User: What surface does this nanobody cover on its target, a phenylacetic acid degradation-related protein from Tepidanaerobacter acetatoxydans?

Target: MTTNNGVTIDFLKNINSPFDKKLGLRVVEVERGKAVIELNIKQEFLNSNGIIHGGLTASLCDTAMGASAMTLGVNPLTVEMKVNYLSPGGTDGKFIAVGRVIKEGRTLIFAESEIYYNDKLIAKSIGTYIVKQPREIVG

Starting nanobody: EVQLVESGGGLVQTGDSLRLSCAASGSISNFLLMAWFRQAPGKQRELVARVMLSGNTYYADFAKVRFTISRDTAKQTVYLQMSSLRPEDTAVYYCAVANLVTEYWGQGTQVTVSS

In silico complex, binder last:
């Protein structure tokens, strides 16, 4: 554990830090137009039927697509997202989310994401993100 | 796990230049942000500069003219070229890298600028 005496890179404060941090997601890969995110499944993510809440899956789709857009050097805001729930995931282990930019426009970015559980595709999404010029991000 | 190793610090005279390097190794292949911070004795750690995967840069006011940050994505390495160094630049310089919610810090390299 690195001791930073309370100093945190302000970048994390300015983007998706509280909610994504609370979920415990971890970005494991980035490249231009792509992000791969990992999320350990927690019991509090389950709905009343004992399966993953659809809102949790949607949040992961949104973050994966937003992160893929951030690799282009912009600060995206979600305009629209559609999620197709293809199968229930599991209740233990982890989800892998892959976000990819499919079209980079001047003001709009179109992206897609896929959620995997044990290498099985459990959700597919598409989304539209508006490019907002970021306030100056202090590291 | 990610390990960061800074190098290039040392003792120099006012007006000299130095180039700091920081190489990242470990299980994560790339980072959205790489940055340099510094901490002088008795002072709080402060941002010097950061560079995004896209190439976008930001500099603290004291660094805008005299320092240049750059990164080599293939080597997972970030650099800080410092010129026209002054005694007030004396500090431990720390490398930091981040993805969305996770940050990693190096152990620091000392830069000392004598009159």
């Amino acid at each position: 554990m690195t001791t930073n005496n309370g100093v945190t890179i302000d970048f994390l404060k300015n983007i998706n830090s509280p909610f994504d941090k609370k979920l415990g997601l971890r970005v494991v890969e980035v490249e231009r137009g792509k992000a791969v995110i990992e999320l350990n499944i927690k019991q509090e993510f389950l709905n009343s039927n004992g399966i993953i809440h659809g809102g949790l899956t949607a949040s992961l789709c949104d973050t994966a697509m937003g992160a893929s857009a951030m690799t282009l050097g912009v600060n995206p805001l979600t305009v629209e997202m559609k999620v197709n729930y293809l199968s229930p995931g599991g209740t233990d282990g982890k989800f892998i989310a892959v976000g990819r930019v499919i079209k980079e426009g001047r003001t709009l970015i179109f992206a897609e994401s896929e959620i995997y559980y044990n290498d099985k595709l459990i959700a597919k999404s598409i989304g539209t993100y508006i490019v907002k010029q970021p306030r100056e991000i202090v590291g | 796990e990610v390990q960061l190793v800074e190098s290039g610090g040392g003792l120099v005279q006012t007006g000299d230049s130095l180039r700091l390097s920081c190489a990242a190794s470990g299980s994560i292949s790339n980072f959205l942000l790489m940055a340099w911070f510094r901490q002088a004795p008795g002072k709080q750690r402060e941002l010097v500069a950061r560079v995004m995967l896209s190439g976008n840069t930001y500099y603290a006011d004291f660094a805008k003219v005299r320092f240049t940050i750059s990164r080599d994505t293939a080597k997972q390495t970030v650099y800080l070229q410092m010129s026209s160094l002054r005694p007030e630049d004396t500090a431990v310089y720390y490398c930091a890298v981040a993805n969305l919610v996770t940050e990693y810090w190096g152990q620091g390299t000392q830069v000392t600028v004598s009159s």

Advisor: It covers a largely hydrophobic patch formed by the target's helical F11, L12, M70 and T71 and strand residues V27 and V30, with charged D20, K21 and E31 at the edges. All three CDRs and some framework residues take part. Every structure and binding effect here is a computed prediction rather than a measurement. Numbering runs sequentially along each chain, without an antibody scheme.

User: What does the first step, T102I in CDR3, do?

Advisor: It is predicted to destabilize the complex severely. The binder's T102 only grazes target R26, and with isoleucine the nanobody cannot be placed reliably. So faint a contact does not explain the loss.

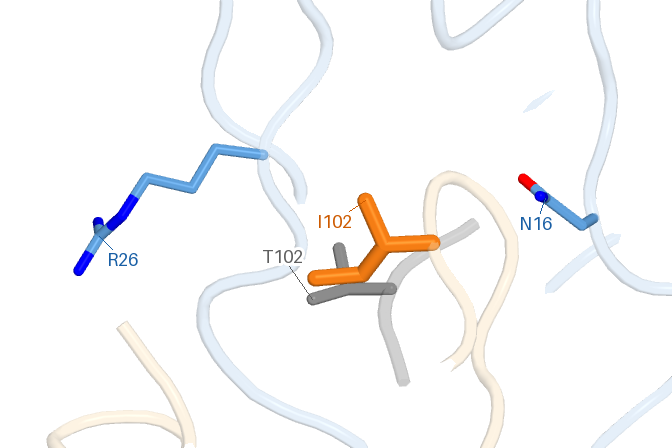
T102I near target N16 and R26, with the old side chain gray, the new one orange and target residues blue. These views use one predicted model apiece and draw its polar contacts as dashes; a bond that most other predictions lack is treated as absent in the text.

User: And E103L, next door?

Advisor: Predicted binding is greatly reduced. The binder's E103 lies against target T8 and L12, but the leucine variant finds no dependable placement. A hydrophobic neighbor is evidently not enough to make leucine suitable.

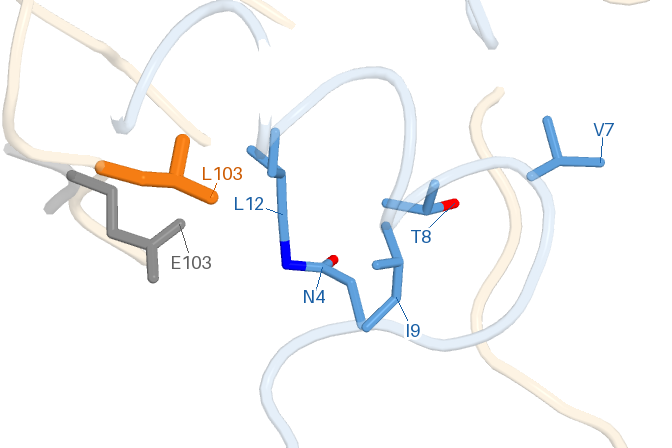
E103L with target T8, I9 and L12.

User: What about I28P together with S29R, in CDR1?

Advisor: The pair is expected to enhance affinity. The binder's I28 only skims target R26, V27 and V28, whereas proline rests against V28. Arginine, like serine, just brushes target V28 and E29. Elsewhere, binder S54 gains contact with target L72, and binder L47 loses target G139. Neither change can be credited alone, and both are carried forward in the best design so far.

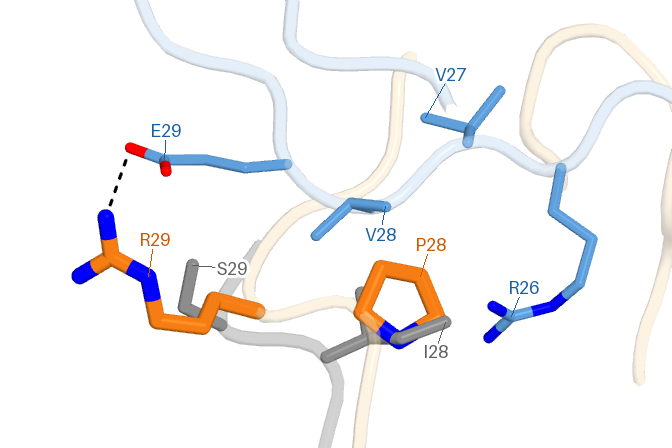
I28P and S29R beside target R26, V27, V28 and E29.

User: How do N56G in CDR2 and L100I in CDR3 fare together?

Advisor: They make a far poorer predicted binder, with no trustworthy pose. Binder N56 hydrogen-bonds to the backbone of target G73, while binder L100 makes a backbone hydrogen bond with target S17 and leans on S17 and D20. Glycine removes a polar side chain and isoleucine branches closer to the backbone, so either could be responsible.

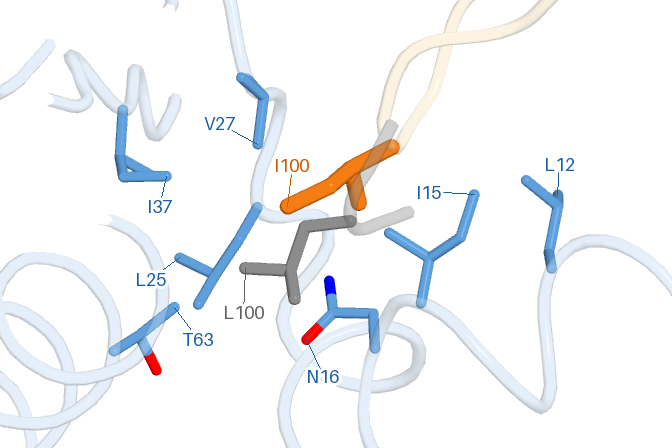
L100I among target I15, N16, L25 and V27.

User: What happens with E103M?

Advisor: It is expected to reduce affinity sharply. The binder's glutamate sits against target L12, and with methionine the binding position becomes uncertain. Since leucine fares similarly, this site may need a polar side chain.

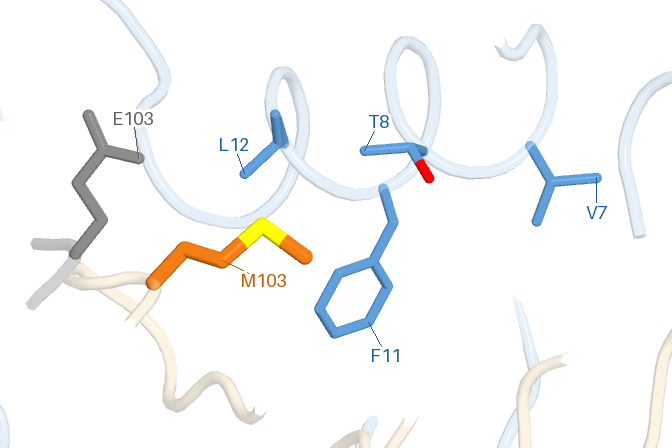
E103M with target T8, F11 and L12.

User: And P28D?

Advisor: Predicted binding is essentially unchanged. The binder's proline touches target V28, while aspartate makes no lasting contact and the nanobody shifts. That proline contact therefore seems dispensable, though the best design so far keeps P28.

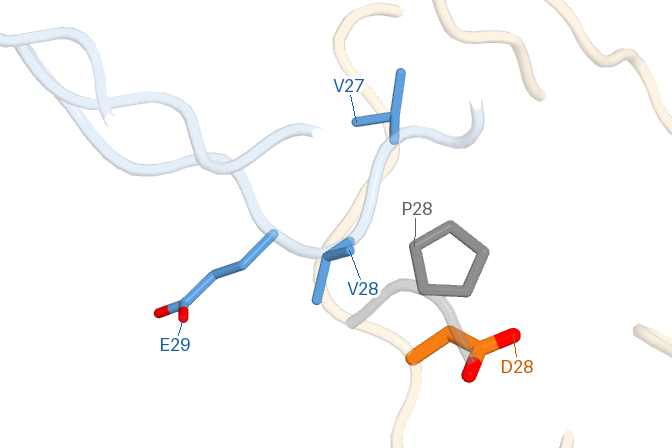
P28D near target V27, V28 and E29.

User: What does L100A do?

Advisor: This change is predicted to destabilize the complex greatly. Binder L100 lies against target S17 and D20, and the alanine variant has no reliable pose. Alanine could still make the backbone bond to S17, which suggests that leucine's nonpolar bulk matters too.

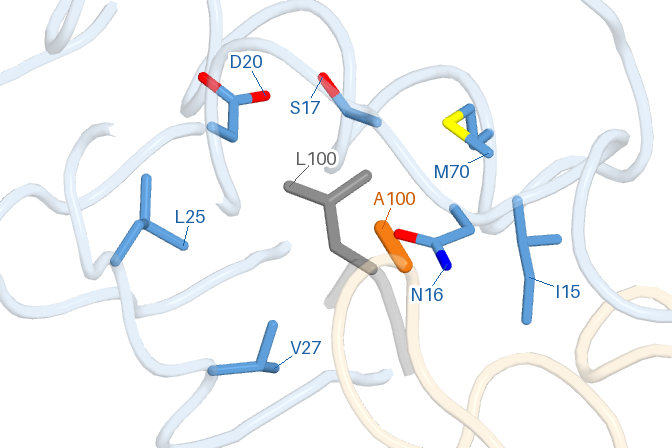
L100A laid onto the earlier design's pose, with target S17, D20, V27 and M70.

User: How about N30I in CDR1 with S54V in CDR2?

Advisor: Predicted binding is much reduced. Binder N30 touches target V30 and hydrogen-bonds to its backbone, and binder S54 rests on target L72. With both changes, no convincing arrangement emerges. Each trades a hydrogen-bonding side chain for a branched hydrophobic one, but their effects cannot be separated.

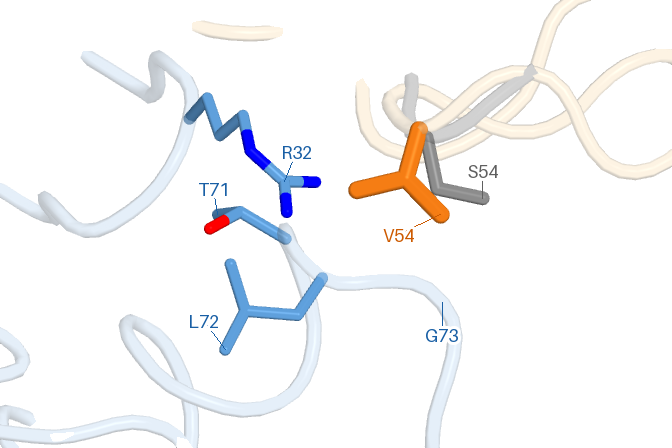
S54V laid onto the earlier design's pose, with target R32, T71, L72 and G73.

User: What follows from L32V in CDR1?

Advisor: The result is a much poorer predicted binder. The binder's L32 nestles among target I15, V30, M70 and T71, and the valine variant cannot be positioned with confidence. Being a carbon shorter, valine probably fails to fill this hydrophobic hollow.

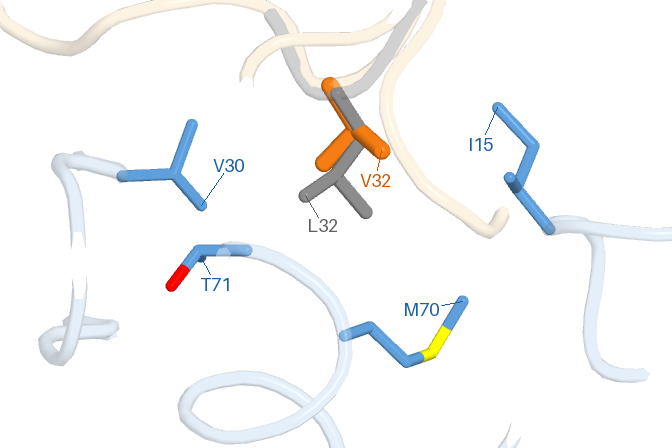
L32V laid onto the earlier design's pose, with target I15, V30, M70 and T71.

User: And L53V in CDR2?

Advisor: It is predicted to stabilize the complex, and valine joins the best design so far. Both side chains contact target V30, E31 and T71, but the nanobody settles differently. Binder R50 gains target F11, binder M52 gains target G73, and binder S54 moves from target L72 to R32. Binder A35 and F37 lose target F11. The smaller side chain may allow CDR2 a closer fit.

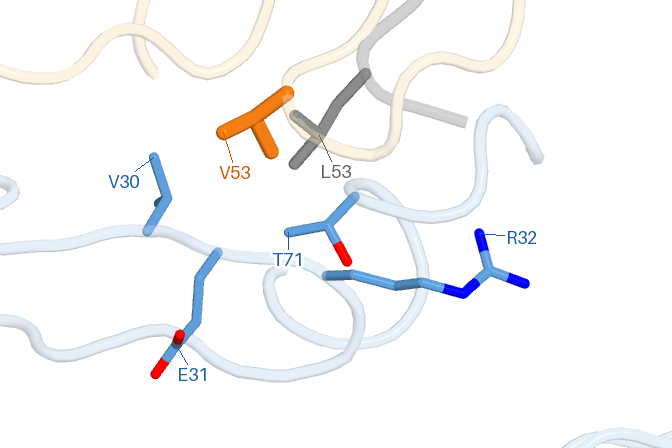
L53V with target V30, E31, R32 and T71.

User: What does L100K do?

Advisor: It is expected to reduce affinity greatly. Binder L100 now lies against target V27, A67 and M70, keeping its backbone bond with S17. The lysine variant has no dependable pose, plausibly because burying a charge among nonpolar residues is costly.

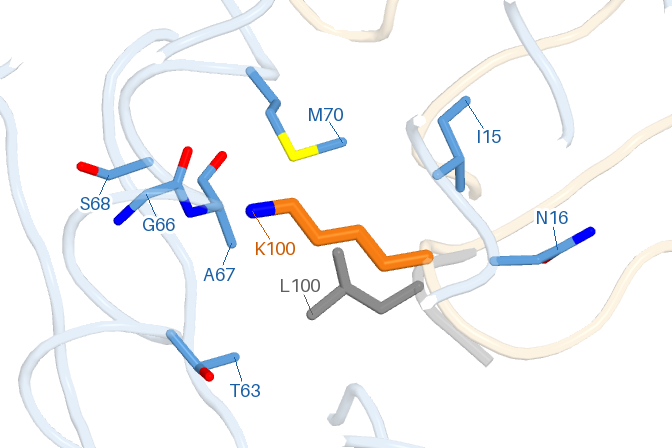
L100K laid onto the earlier design's pose, with target I15, T63, A67 and M70.

User: And L32F?

Advisor: Predicted binding is strongly reduced. The binder's leucine fits against target I15, M70 and T71, while phenylalanine leaves the placement unresolved. With valine also disfavored, the hollow appears to select for size and shape as well as hydrophobicity.

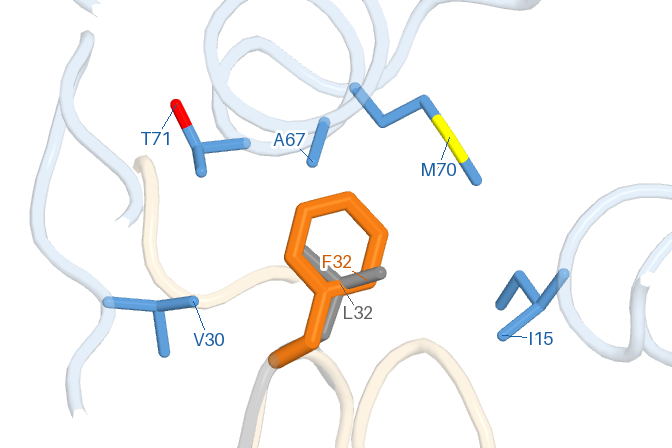
L32F laid onto the earlier design's pose, with target I15, V30, M70 and T71.

User: How does F31M in CDR1 turn out?

Advisor: It gives a better predicted binder and is carried forward. Both side chains merely graze target V30, so direct contact does not explain the gain. Nearby, binder N30 gains target V28, while binder L32 loses target I15 and M70. Target N16 also trades its hydrogen bond with binder E103 for one with the backbone of binder N99. The benefit may come from how the loops settle.

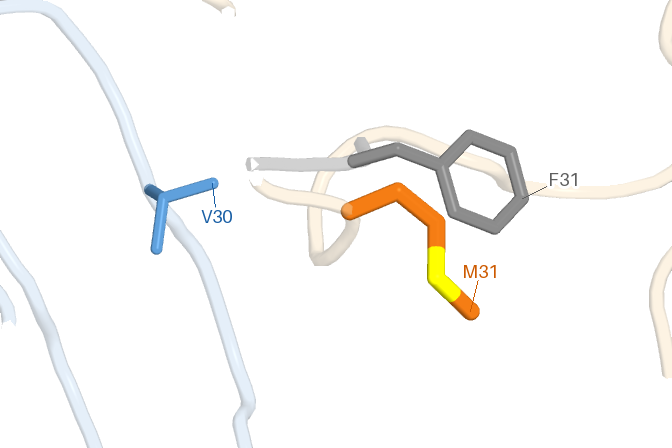
F31M beside target V30.

User: What about P28T?

Advisor: Predicted binding is improved, so threonine enters the best design so far. In this pose, neither residue holds a persistent contact with the target. However, binder R29 gains a salt bridge with target E29, and binder L32 regains target M70. Threonine may let CDR1 position these neighbors better, although merely removing proline does not help in the earlier aspartate step.

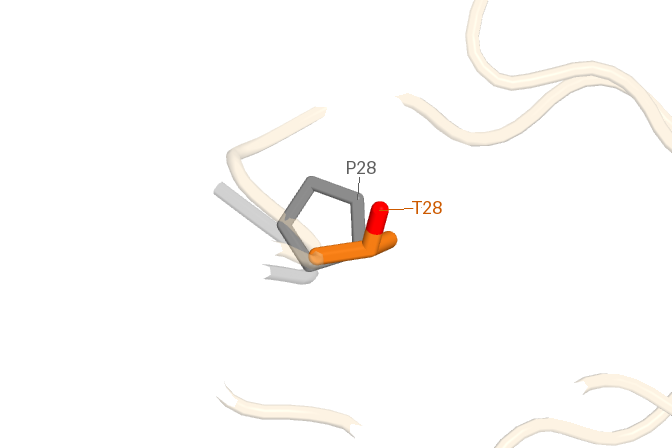
P28T, with no target residue close enough to be drawn.

User: And S54M?

Advisor: It is predicted to destabilize the complex badly. The binder's serine touches target R32 and hydrogen-bonds to the backbone of target T71. Methionine keeps R32 and adds target L72, but loses the hydrogen bond. The extra nonpolar contact apparently cannot replace a small, well-placed polar group.

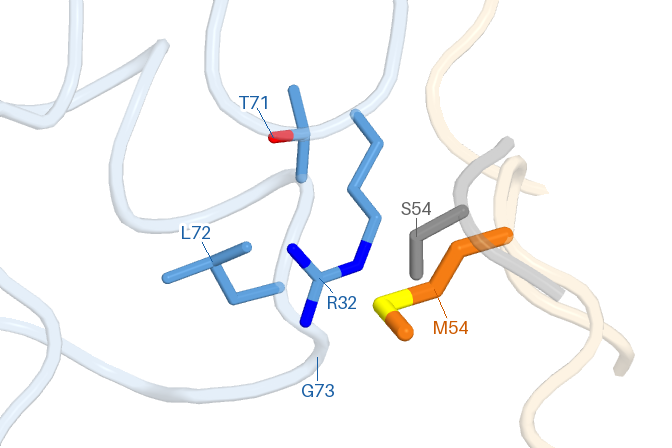
S54M with target R32, T71, L72 and G73.

User: What does R29G do?

Advisor: The variant is a far poorer predicted binder, with no reliable placement. Binder R29 lies along target E29, forms a salt bridge with it, and makes a backbone hydrogen bond with target V30. Glycine removes the charge pairing, and its flexibility may also loosen the backbone bond.

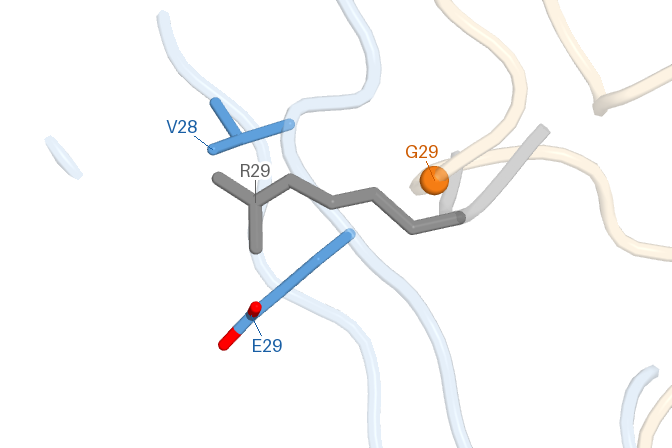
R29G laid onto the earlier design's pose, with target V28 and E29.

User: And E103Q?

Advisor: Predicted binding is about the same, and glutamate stays. Binder E103 now only brushes target L12 and N16, and glutamine brushes L12 alone. Set beside the leucine and methionine steps, made on earlier designs, this suggests that polarity matters more than charge.

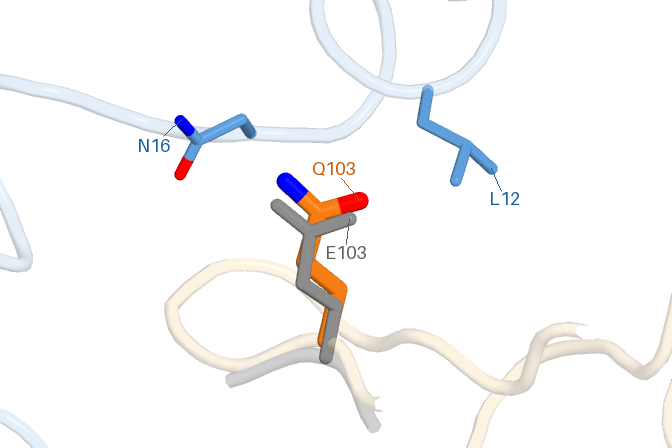
E103Q near target L12 and N16.

User: What about L100Y?

Advisor: It is expected to reduce affinity severely. Binder L100 rests on target V27 and M70 and keeps its backbone bond with target S17, whereas tyrosine yields no convincing pose. Its ring and hydroxyl are probably too bulky and polar for a site that seems closely matched to leucine.

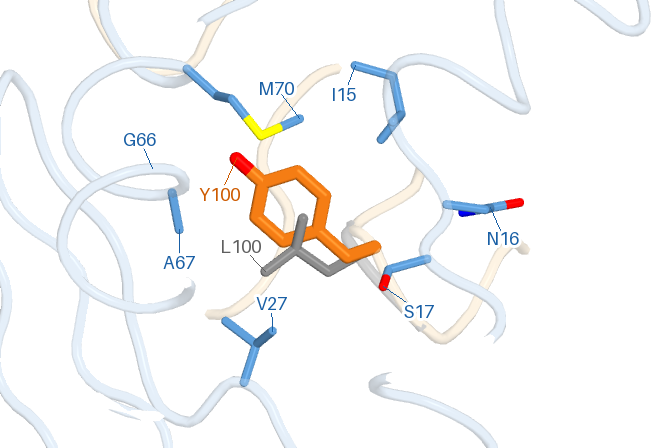
L100Y laid onto the earlier design's pose, with target I15, S17, V27 and M70.

User: Which design is best overall?

Advisor: The one carrying I28T, S29R, F31M and L53V. It is a far better predicted binder than the start, and its interface is modelled with confidence.

Its sequence: EVQLVESGGGLVQTGDSLRLSCAASGSTRNMLLMAWFRQAPGKQRELVARVMVSGNTYYADFAKVRFTISRDTAKQTVYLQMSSLRPEDTAVYYCAVANLVTEYWGQGTQVTVSS

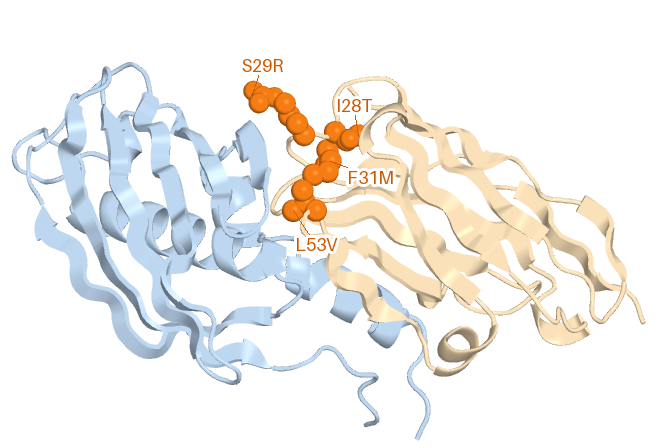
The whole final complex, with the target pale blue, the binder pale orange and side chains that differ from the start as orange spheres.

User: What does this target want from a binder?

Advisor: The predictions favor two leucine anchors: binder L32 against target V30, M70 and T71, and binder L100 against target V27 and M70. Binder L33, F37, L47 and R50 also surround target F11, although no step tests them.

Around this core, they favor polar contacts. Binder R29 pairs with target E29, and binder N30, S54 and N56 hydrogen-bond to the target's backbone at V27, T71 and L72, respectively. The two asparagines are changed only in pairs with other residues, so their individual worth is uncertain. Compact valine suits binder position 53, while threonine at 28 and methionine at 31 seem to help indirectly.

The predictions argue against smaller or aromatic side chains at either leucine anchor, lysine at binder position 100, and glycine at 29. They also disfavor the hydrophobic replacements tried at binder positions 54, 102 and 103, where the original polar residues are preferred and glutamine is tolerated at 103.